Designing a minibinder against a bacterial NodB homology domain

The target was a bacterial NodB homology domain-containing protein, whose sequence here may represent just one domain. Its site consisted mostly of loops, with smaller contributions from helix and strand, and mixed aromatic, polar and charged side chains.

Target sequence: MKIISCAAILTAAAMPCTAVYAADNTKKGYGQGTAVDEKNRPLGAVEFNSRYGGLDAFALSGDSSRIIITFDQGYENGYTSKILDTLKEKDVQAIFFLTGSYARTEHELVKRMIDEGHIIGNHGMTHASLPTLSEENEKEEIMSLHSYVLDNYGYEMQYFRCPCGEYSERALETAKDCGYRTIFWSSAYVDWKTDAQPLPADGLKKLSDAAHGGEILLLHSVSATNAEILGDLIDSFRAKGYKV

The starting design was a 64-residue minibinder with three helices: MKLTRKEAEEALLKEVEDYVKEYEKKNGPPDREAFYKFFDEFKKKNPDPELYEIFRFMGSLYFF

A model of the two together, with the target as the first chain:
Amino acid sequence: MKIISCAAILTAAAMPCTAVYAADNTKKGYGQGTAVDEKNRPLGAVEFNSRYGGLDAFALSGDSSRIIITFDQGYENGYTSKILDTLKEKDVQAIFFLTGSYARTEHELVKRMIDEGHIIGNHGMTHASLPTLSEENEKEEIMSLHSYVLDNYGYEMQYFRCPCGEYSERALETAKDCGYRTIFWSSAYVDWKTDAQPLPADGLKKLSDAAHGGEILLLHSVSATNAEILGDLIDSFRAKGYKV
Amino acid sequence: MKLTRKEAEEALLKEVEDYVKEYEKKNGPPDREAFYKFFDEFKKKNPDPELYEIFRFMGSLYFF
């Protein structure tokens, strides 16, 4: 594309056009879906990796021998300490994706996550849906929390999870350009209704039956049921032959 | 009146739950667009950015 400067100067040799292929910002909501392949992997997660792996965005990990347990941390409901106790007892590292609010207010829990060897992930400074922001504000959403966690915890985050489960090609490319790998999930269930928690046996069965190689499990630590079943769930994954 | 952090969070959860219940009486489950209008209304009434961020996190869980 040839750009000619304003009327004062026309060197006619085109100025370089730096905006030739702006990434598409059509907002999409992620969901793994219910249909699975022959390896028990949700087709939505398989298709996500196929479509967006070139942008360093994944709903399944590349290690089919392992299940990765992850938590989105937006507020504290009193169960995270017990969840950390269980992870320690079972010798499991998890990923905790923090919002800015969580990182600013739950200093002792965040420090504990780091000290006990968990991975801290970036869930956006304000939990804003990235496609609703300008490109400059997408970068600020990611990098302001990056800097806050580095400055206040001495920890450099490398994994991002899109707030609200909402993304676009532009948002994924922006996260990649910030040095991040973007992580979605291939298993989740309705665990956030603090007044309507799944029965523990039902939750355990559902999550156990959904196990697959390369699974990224999304849980919320506000869930009393998750706090109760996590140990047995880890045992179930290991009994099926997965590393956790 | 000043609430503790826990009391404020409980109040936010109740407001999201009440919105969903009242919305469903007339409309079926709220979609993302309905939630974004609800978030905007909350922000106008409650200028505290910390409460807004938590509120949006709580409401966005219904997107799944």

Every structure and outcome here was computed, not measured in an assay. Each step made one or more replacements in the binder and was compared with the incumbent, the best design up to then.

In step 1, the E9F/F57Y/F64W variant lost heavily on predicted affinity. The binder's Phe57, in helix 3, had rested against target Asp72, Gln73, Gly74, Tyr75 and His127. Tyrosine hydrogen-bonded to the Asp72 backbone but gave up Gln73. At the binder's tail, Trp64 traded target Gly165 and Trp185 for Glu166, while Phe9 in helix 1 made no steady contact. The loss could not be assigned to any one replacement.

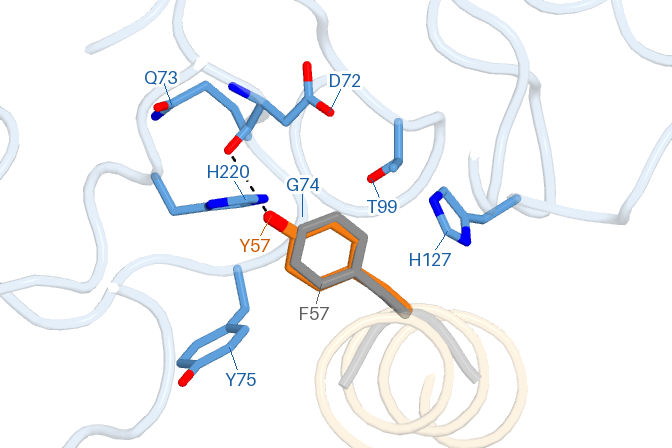
F57Y near target Asp72, Tyr75 and His127, with the old side chain gray, the new one orange and target residues blue. In every panel, a dashed line is a polar contact in that particular model; some don't hold up in repeat predictions, and the text doesn't count them.

Introducing R5W in step 2 sharply lowered predicted binding. Tryptophan still touched target Thr105 from helix 1 but lacked arginine's hydrogen bond to it, and binder Glu50 lost its bond to target Ser101. This polar patch probably suited a long, flexible donor better than a rigid ring.

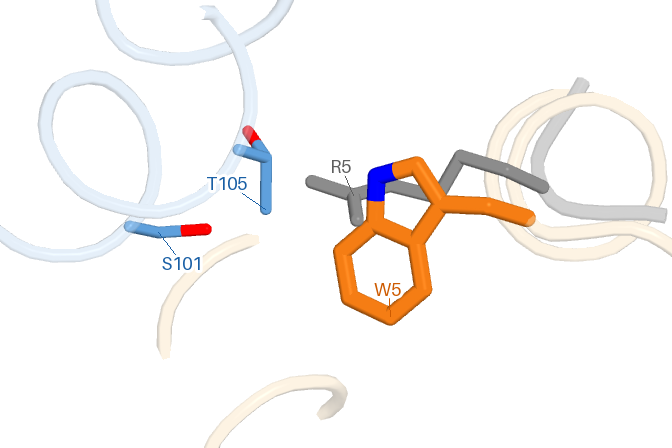
R5W beside target Ser101 and Thr105.

Step 3, F57T, was classed as strongly affinity-reducing in the prediction. The binder could no longer be placed reliably. A short, branched side chain presumably could not span the surface from target Asp72 to His127 as the phenyl ring had.

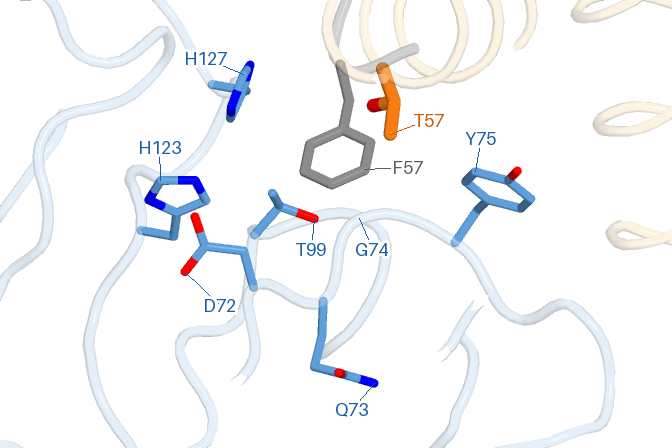
F57T laid onto the earlier design's pose, near target Gly74, Tyr75 and His127.

Carrying F64T in step 4, the binder was predicted to be about as strong as the incumbent, which stayed. Phe64 had lain against target Cys164, Gly165 and Trp185. Threonine kept Cys164 and Trp185 and added a hydrogen bond to the Cys164 backbone, which may have made up for the missing ring.

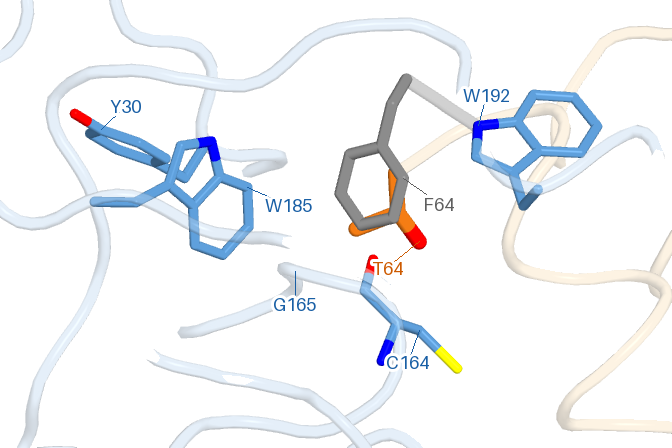
F64T beside target Cys164, Gly165 and Trp185.

With R32W/E50I/M58F in step 5, the binder was expected to hold the target far more loosely. No dependable pose emerged. The replacements removed the salt bridges from binder Arg32 (helix 2) to target Glu166 and from Glu50 (helix 3) to target Arg104, and enlarged Met58 against target Tyr75. Losing both charge pairs was a plausible cause, though neither was isolated here.

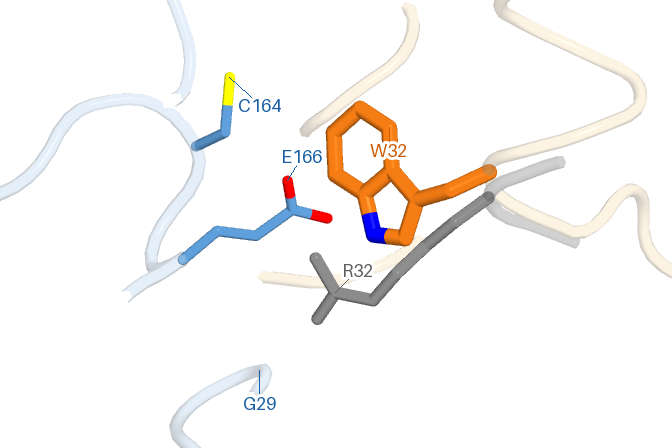
R32W laid onto the earlier design's pose, near target Cys164 and Glu166.

In step 6, the F57H variant fell far behind the incumbent on predicted affinity. Its placement was uncertain too. Histidine preserved a flat ring, so the patch around target Gly74 and His127 seemed to need phenylalanine's size or nonpolar character as well.

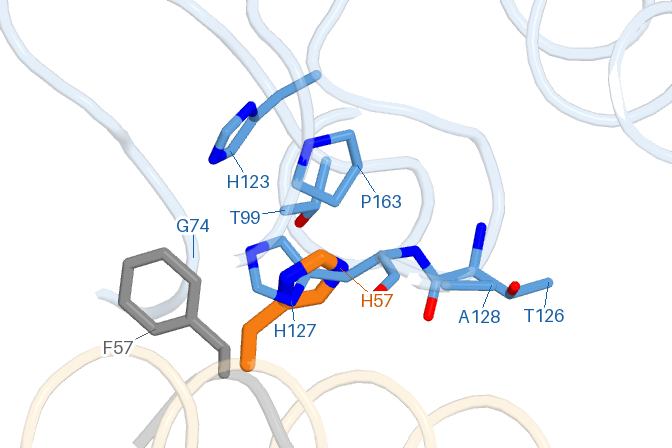
F57H laid onto the earlier design's pose, near target Gly74, His123 and His127.

Introducing R32H/Y36I/F57S in step 7 greatly lowered modelled binding. The complex had no trustworthy arrangement. Binder Arg32 and Tyr36 had both engaged target Glu166, through a salt bridge and a hydrogen bond respectively, and isoleucine offered it nothing polar. Shrinking Phe57 might have sufficed, judging from F57T, but the effects were inseparable.

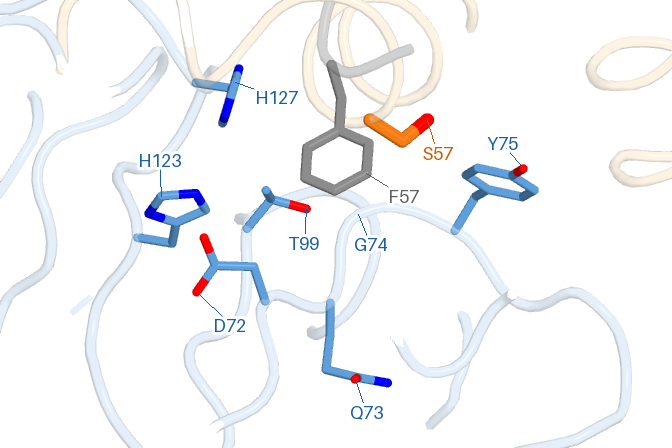
F57S laid onto the earlier design's pose, near target Asp72, Tyr75 and His127.

Step 8, L13V, came out as affinity-reducing in the calculation. Leu13 in helix 1 had only grazed target Tyr75 and Thr194. Valine actually sat against Tyr75, although binder Phe64 lost touch with target Gly165. The contacts did not clearly explain the drop; valine's poorer fit to helices may have contributed.

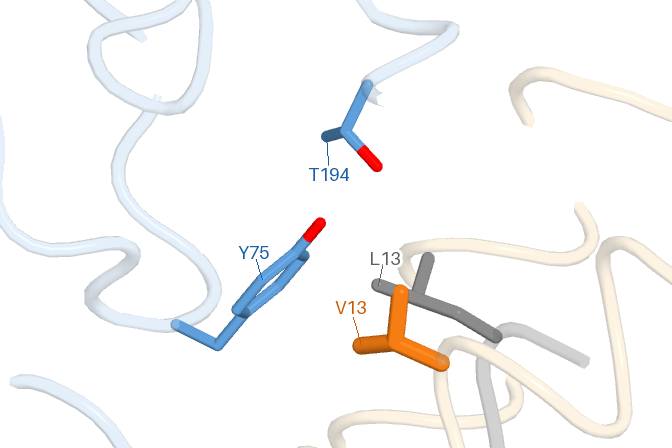
L13V near target Tyr75 and Thr194.

Carrying E50S in step 9, the design was predicted to be a much weaker binder. Its position on the target became unreliable. Glu50 had hydrogen-bonded to target Ser101 and paired with Arg104. Serine is short and uncharged, so this lone replacement suggested that the carboxylate's reach and charge mattered.

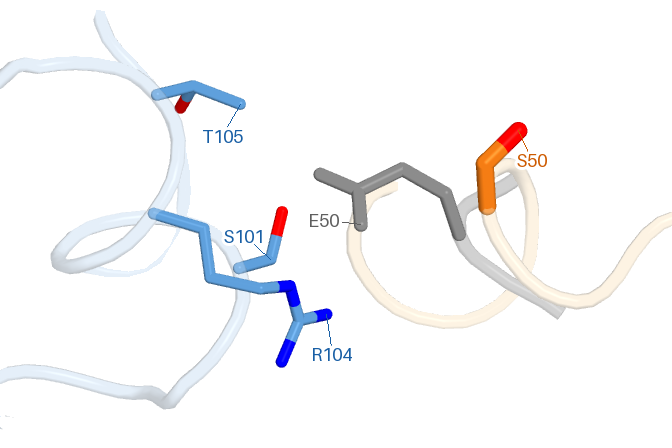
E50S laid onto the earlier design's pose, near target Ser101 and Arg104.

With I54F in step 10, the modelled binder held the target much more loosely. Ile54 in helix 3 had brushed target Gly74, Tyr75 and Ser101. Phenylalanine leaned on Tyr75, but binder Arg5 left target Thr105 and Glu50 lost its bond to Ser101. The extra bulk may have pushed these polar partners apart.

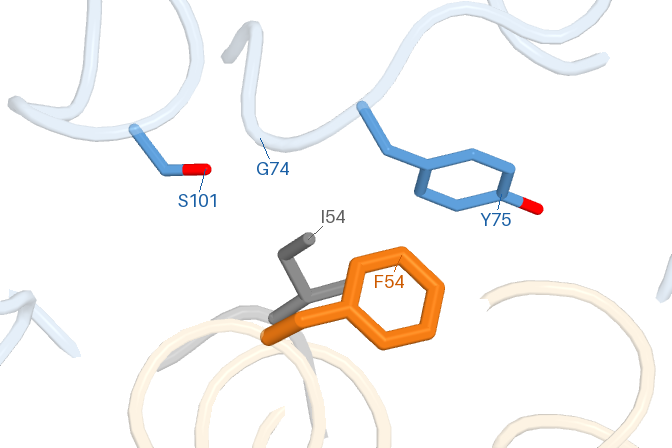
I54F among target Gly74, Tyr75 and Ser101.

In step 11, the L61G variant lost by a wide margin on predicted affinity. Leu61, late in helix 3, had nestled against target Trp192 and His220, whereas glycine scarcely reached Trp192. Removing the side chain likely left those rings uncovered and may have loosened the helix.

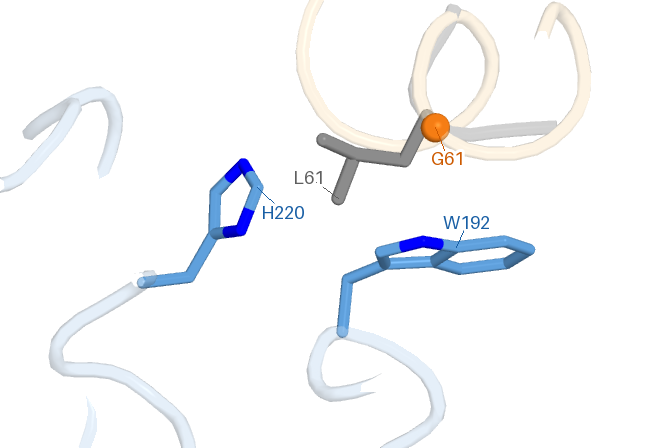
L61G beside target Trp192 and His220.

Introducing Y19F/E53T/L61H in step 12 raised predicted binding, and this variant became the incumbent. His61 retained leucine's contacts with target Trp192 and His220 and added a hydrogen bond to His220. In helix 3, Thr53 gave up glutamate's salt bridge to target Arg104 but fitted against Ser101 as well as Thr126. Position 19 in helix 1 had no steady target contact before or after. The new bond and snugger fit were both plausible contributors, but neither was tested alone.

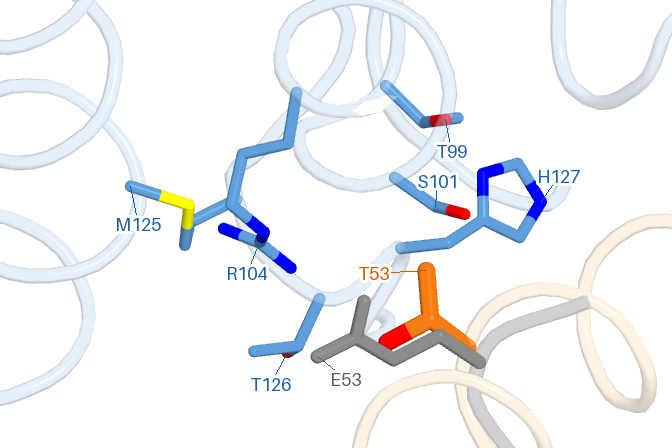
E53T near target Ser101, Arg104 and Thr126.

Step 13, R5S/E17K/R32N, was classed by the prediction as affinity-reducing against the new incumbent. Lys17 in helix 1 turned a like-charge encounter with target Asp195 into a salt bridge. However, Ser5 lost arginine's hydrogen bonds to target Ser101 and Thr105, and Asn32 kept only a hydrogen bond to Glu166, without the salt bridge or the bond to the Cys164 backbone. Those losses probably outweighed the new pair.

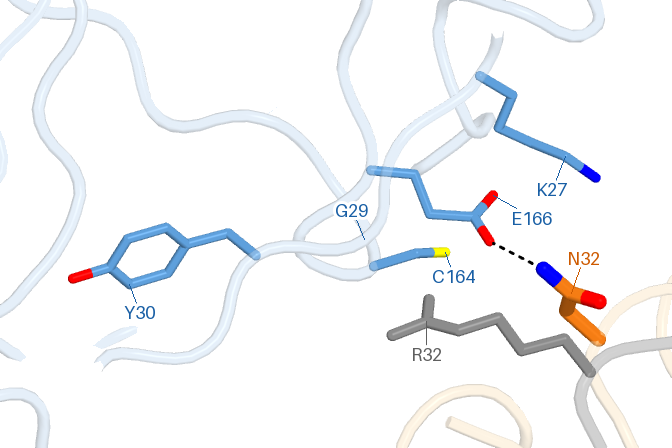
R32N near target Cys164 and Glu166.

Carrying E9V/T53H/H61F in step 14, the design was expected to be a weaker binder than the incumbent. Val9 touched target Tyr75 as glutamate had. His53 stayed on target Thr126 but lost Ser101, and Phe61 gained Tyr75 but could not hydrogen-bond to His220. Both lost contacts had arrived in step 12, which hinted at their value without separating them.

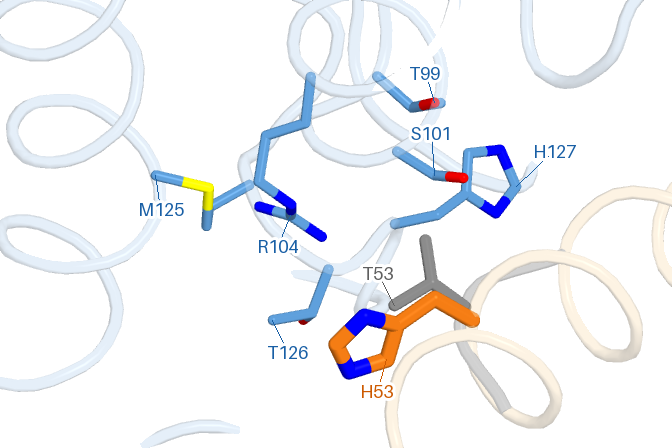
T53H near target Ser101 and Thr126.

With E9W/T53D/R56E in step 15, the binder was predicted to hold on far more loosely. No credible pose was found. Arg56 in helix 3 had hydrogen-bonded to the side chain and backbone of target Thr126 and lain against Ala128, and glutamate could not act as that donor. Asp53 put another negative charge nearby, and Trp9 added bulk where glutamate had met target Tyr75. Any of these could have contributed.

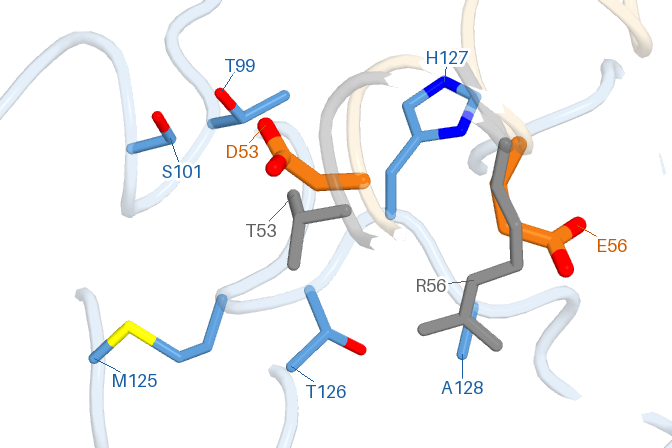
T53D and R56E laid onto the earlier design's pose, near target Thr126, His127 and Ala128.

In step 16, the Y36H variant beat the incumbent on predicted affinity and was adopted. Histidine preserved tyrosine's hydrogen bond and close contact with target Glu166. Nearby, binder Arg32 gained contact with target Gly29, and binder Glu33 formed a salt bridge with target Lys27. The smaller ring may have let helix 2 settle closer.

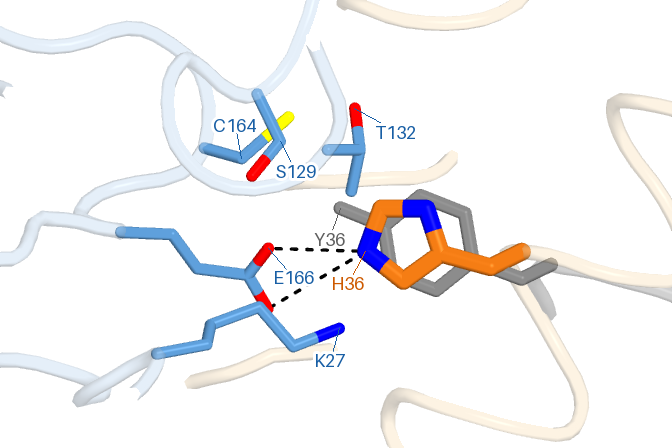
Y36H near target Lys27 and Glu166.

The best design overall carried Y19F/Y36H/E53T/L61H, was predicted to bind better than the start, and had a confidently modelled interface: MKLTRKEAEEALLKEVEDFVKEYEKKNGPPDREAFHKFFDEFKKKNPDPELYTIFRFMGSHYFF

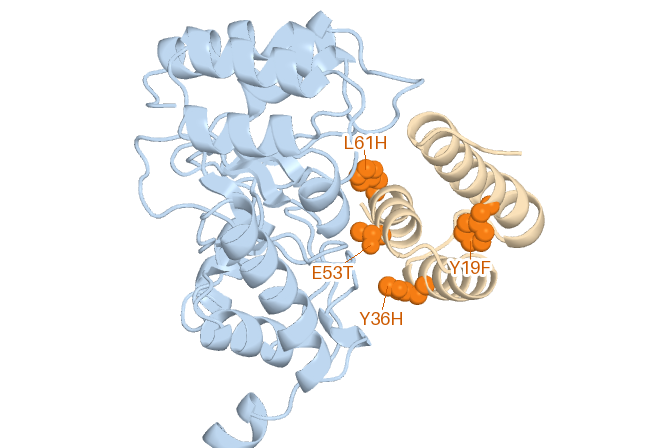
The final complex, with the target pale blue, the binder pale orange and side chains that differ from the start shown as orange spheres.

For this target, the predictions favored a helix 3 centered on Phe57, covering target Asp72 through Tyr75, His123 and His127. Around it they favored an acidic Glu50 facing target Arg104, a modest Ile54 and a substantial side chain at 61 against target Trp192 and His220. His61, the compact Thr53 and the donor Arg56 at target Thr126 belonged to the preferred arrangement, though their separate contributions were untested.

On the flanks, the predictions favored Arg5 donating to the target's Ser101/Thr105 patch, Leu13 over valine, and His36 at target Glu166, alongside Arg32, which was only ever replaced in combination. Position 64 accepted either phenylalanine or threonine. They argued against smaller or more polar residues at 57, bulky rings at 5 or 54, removing the side chain at 61, and giving up the charge at 50.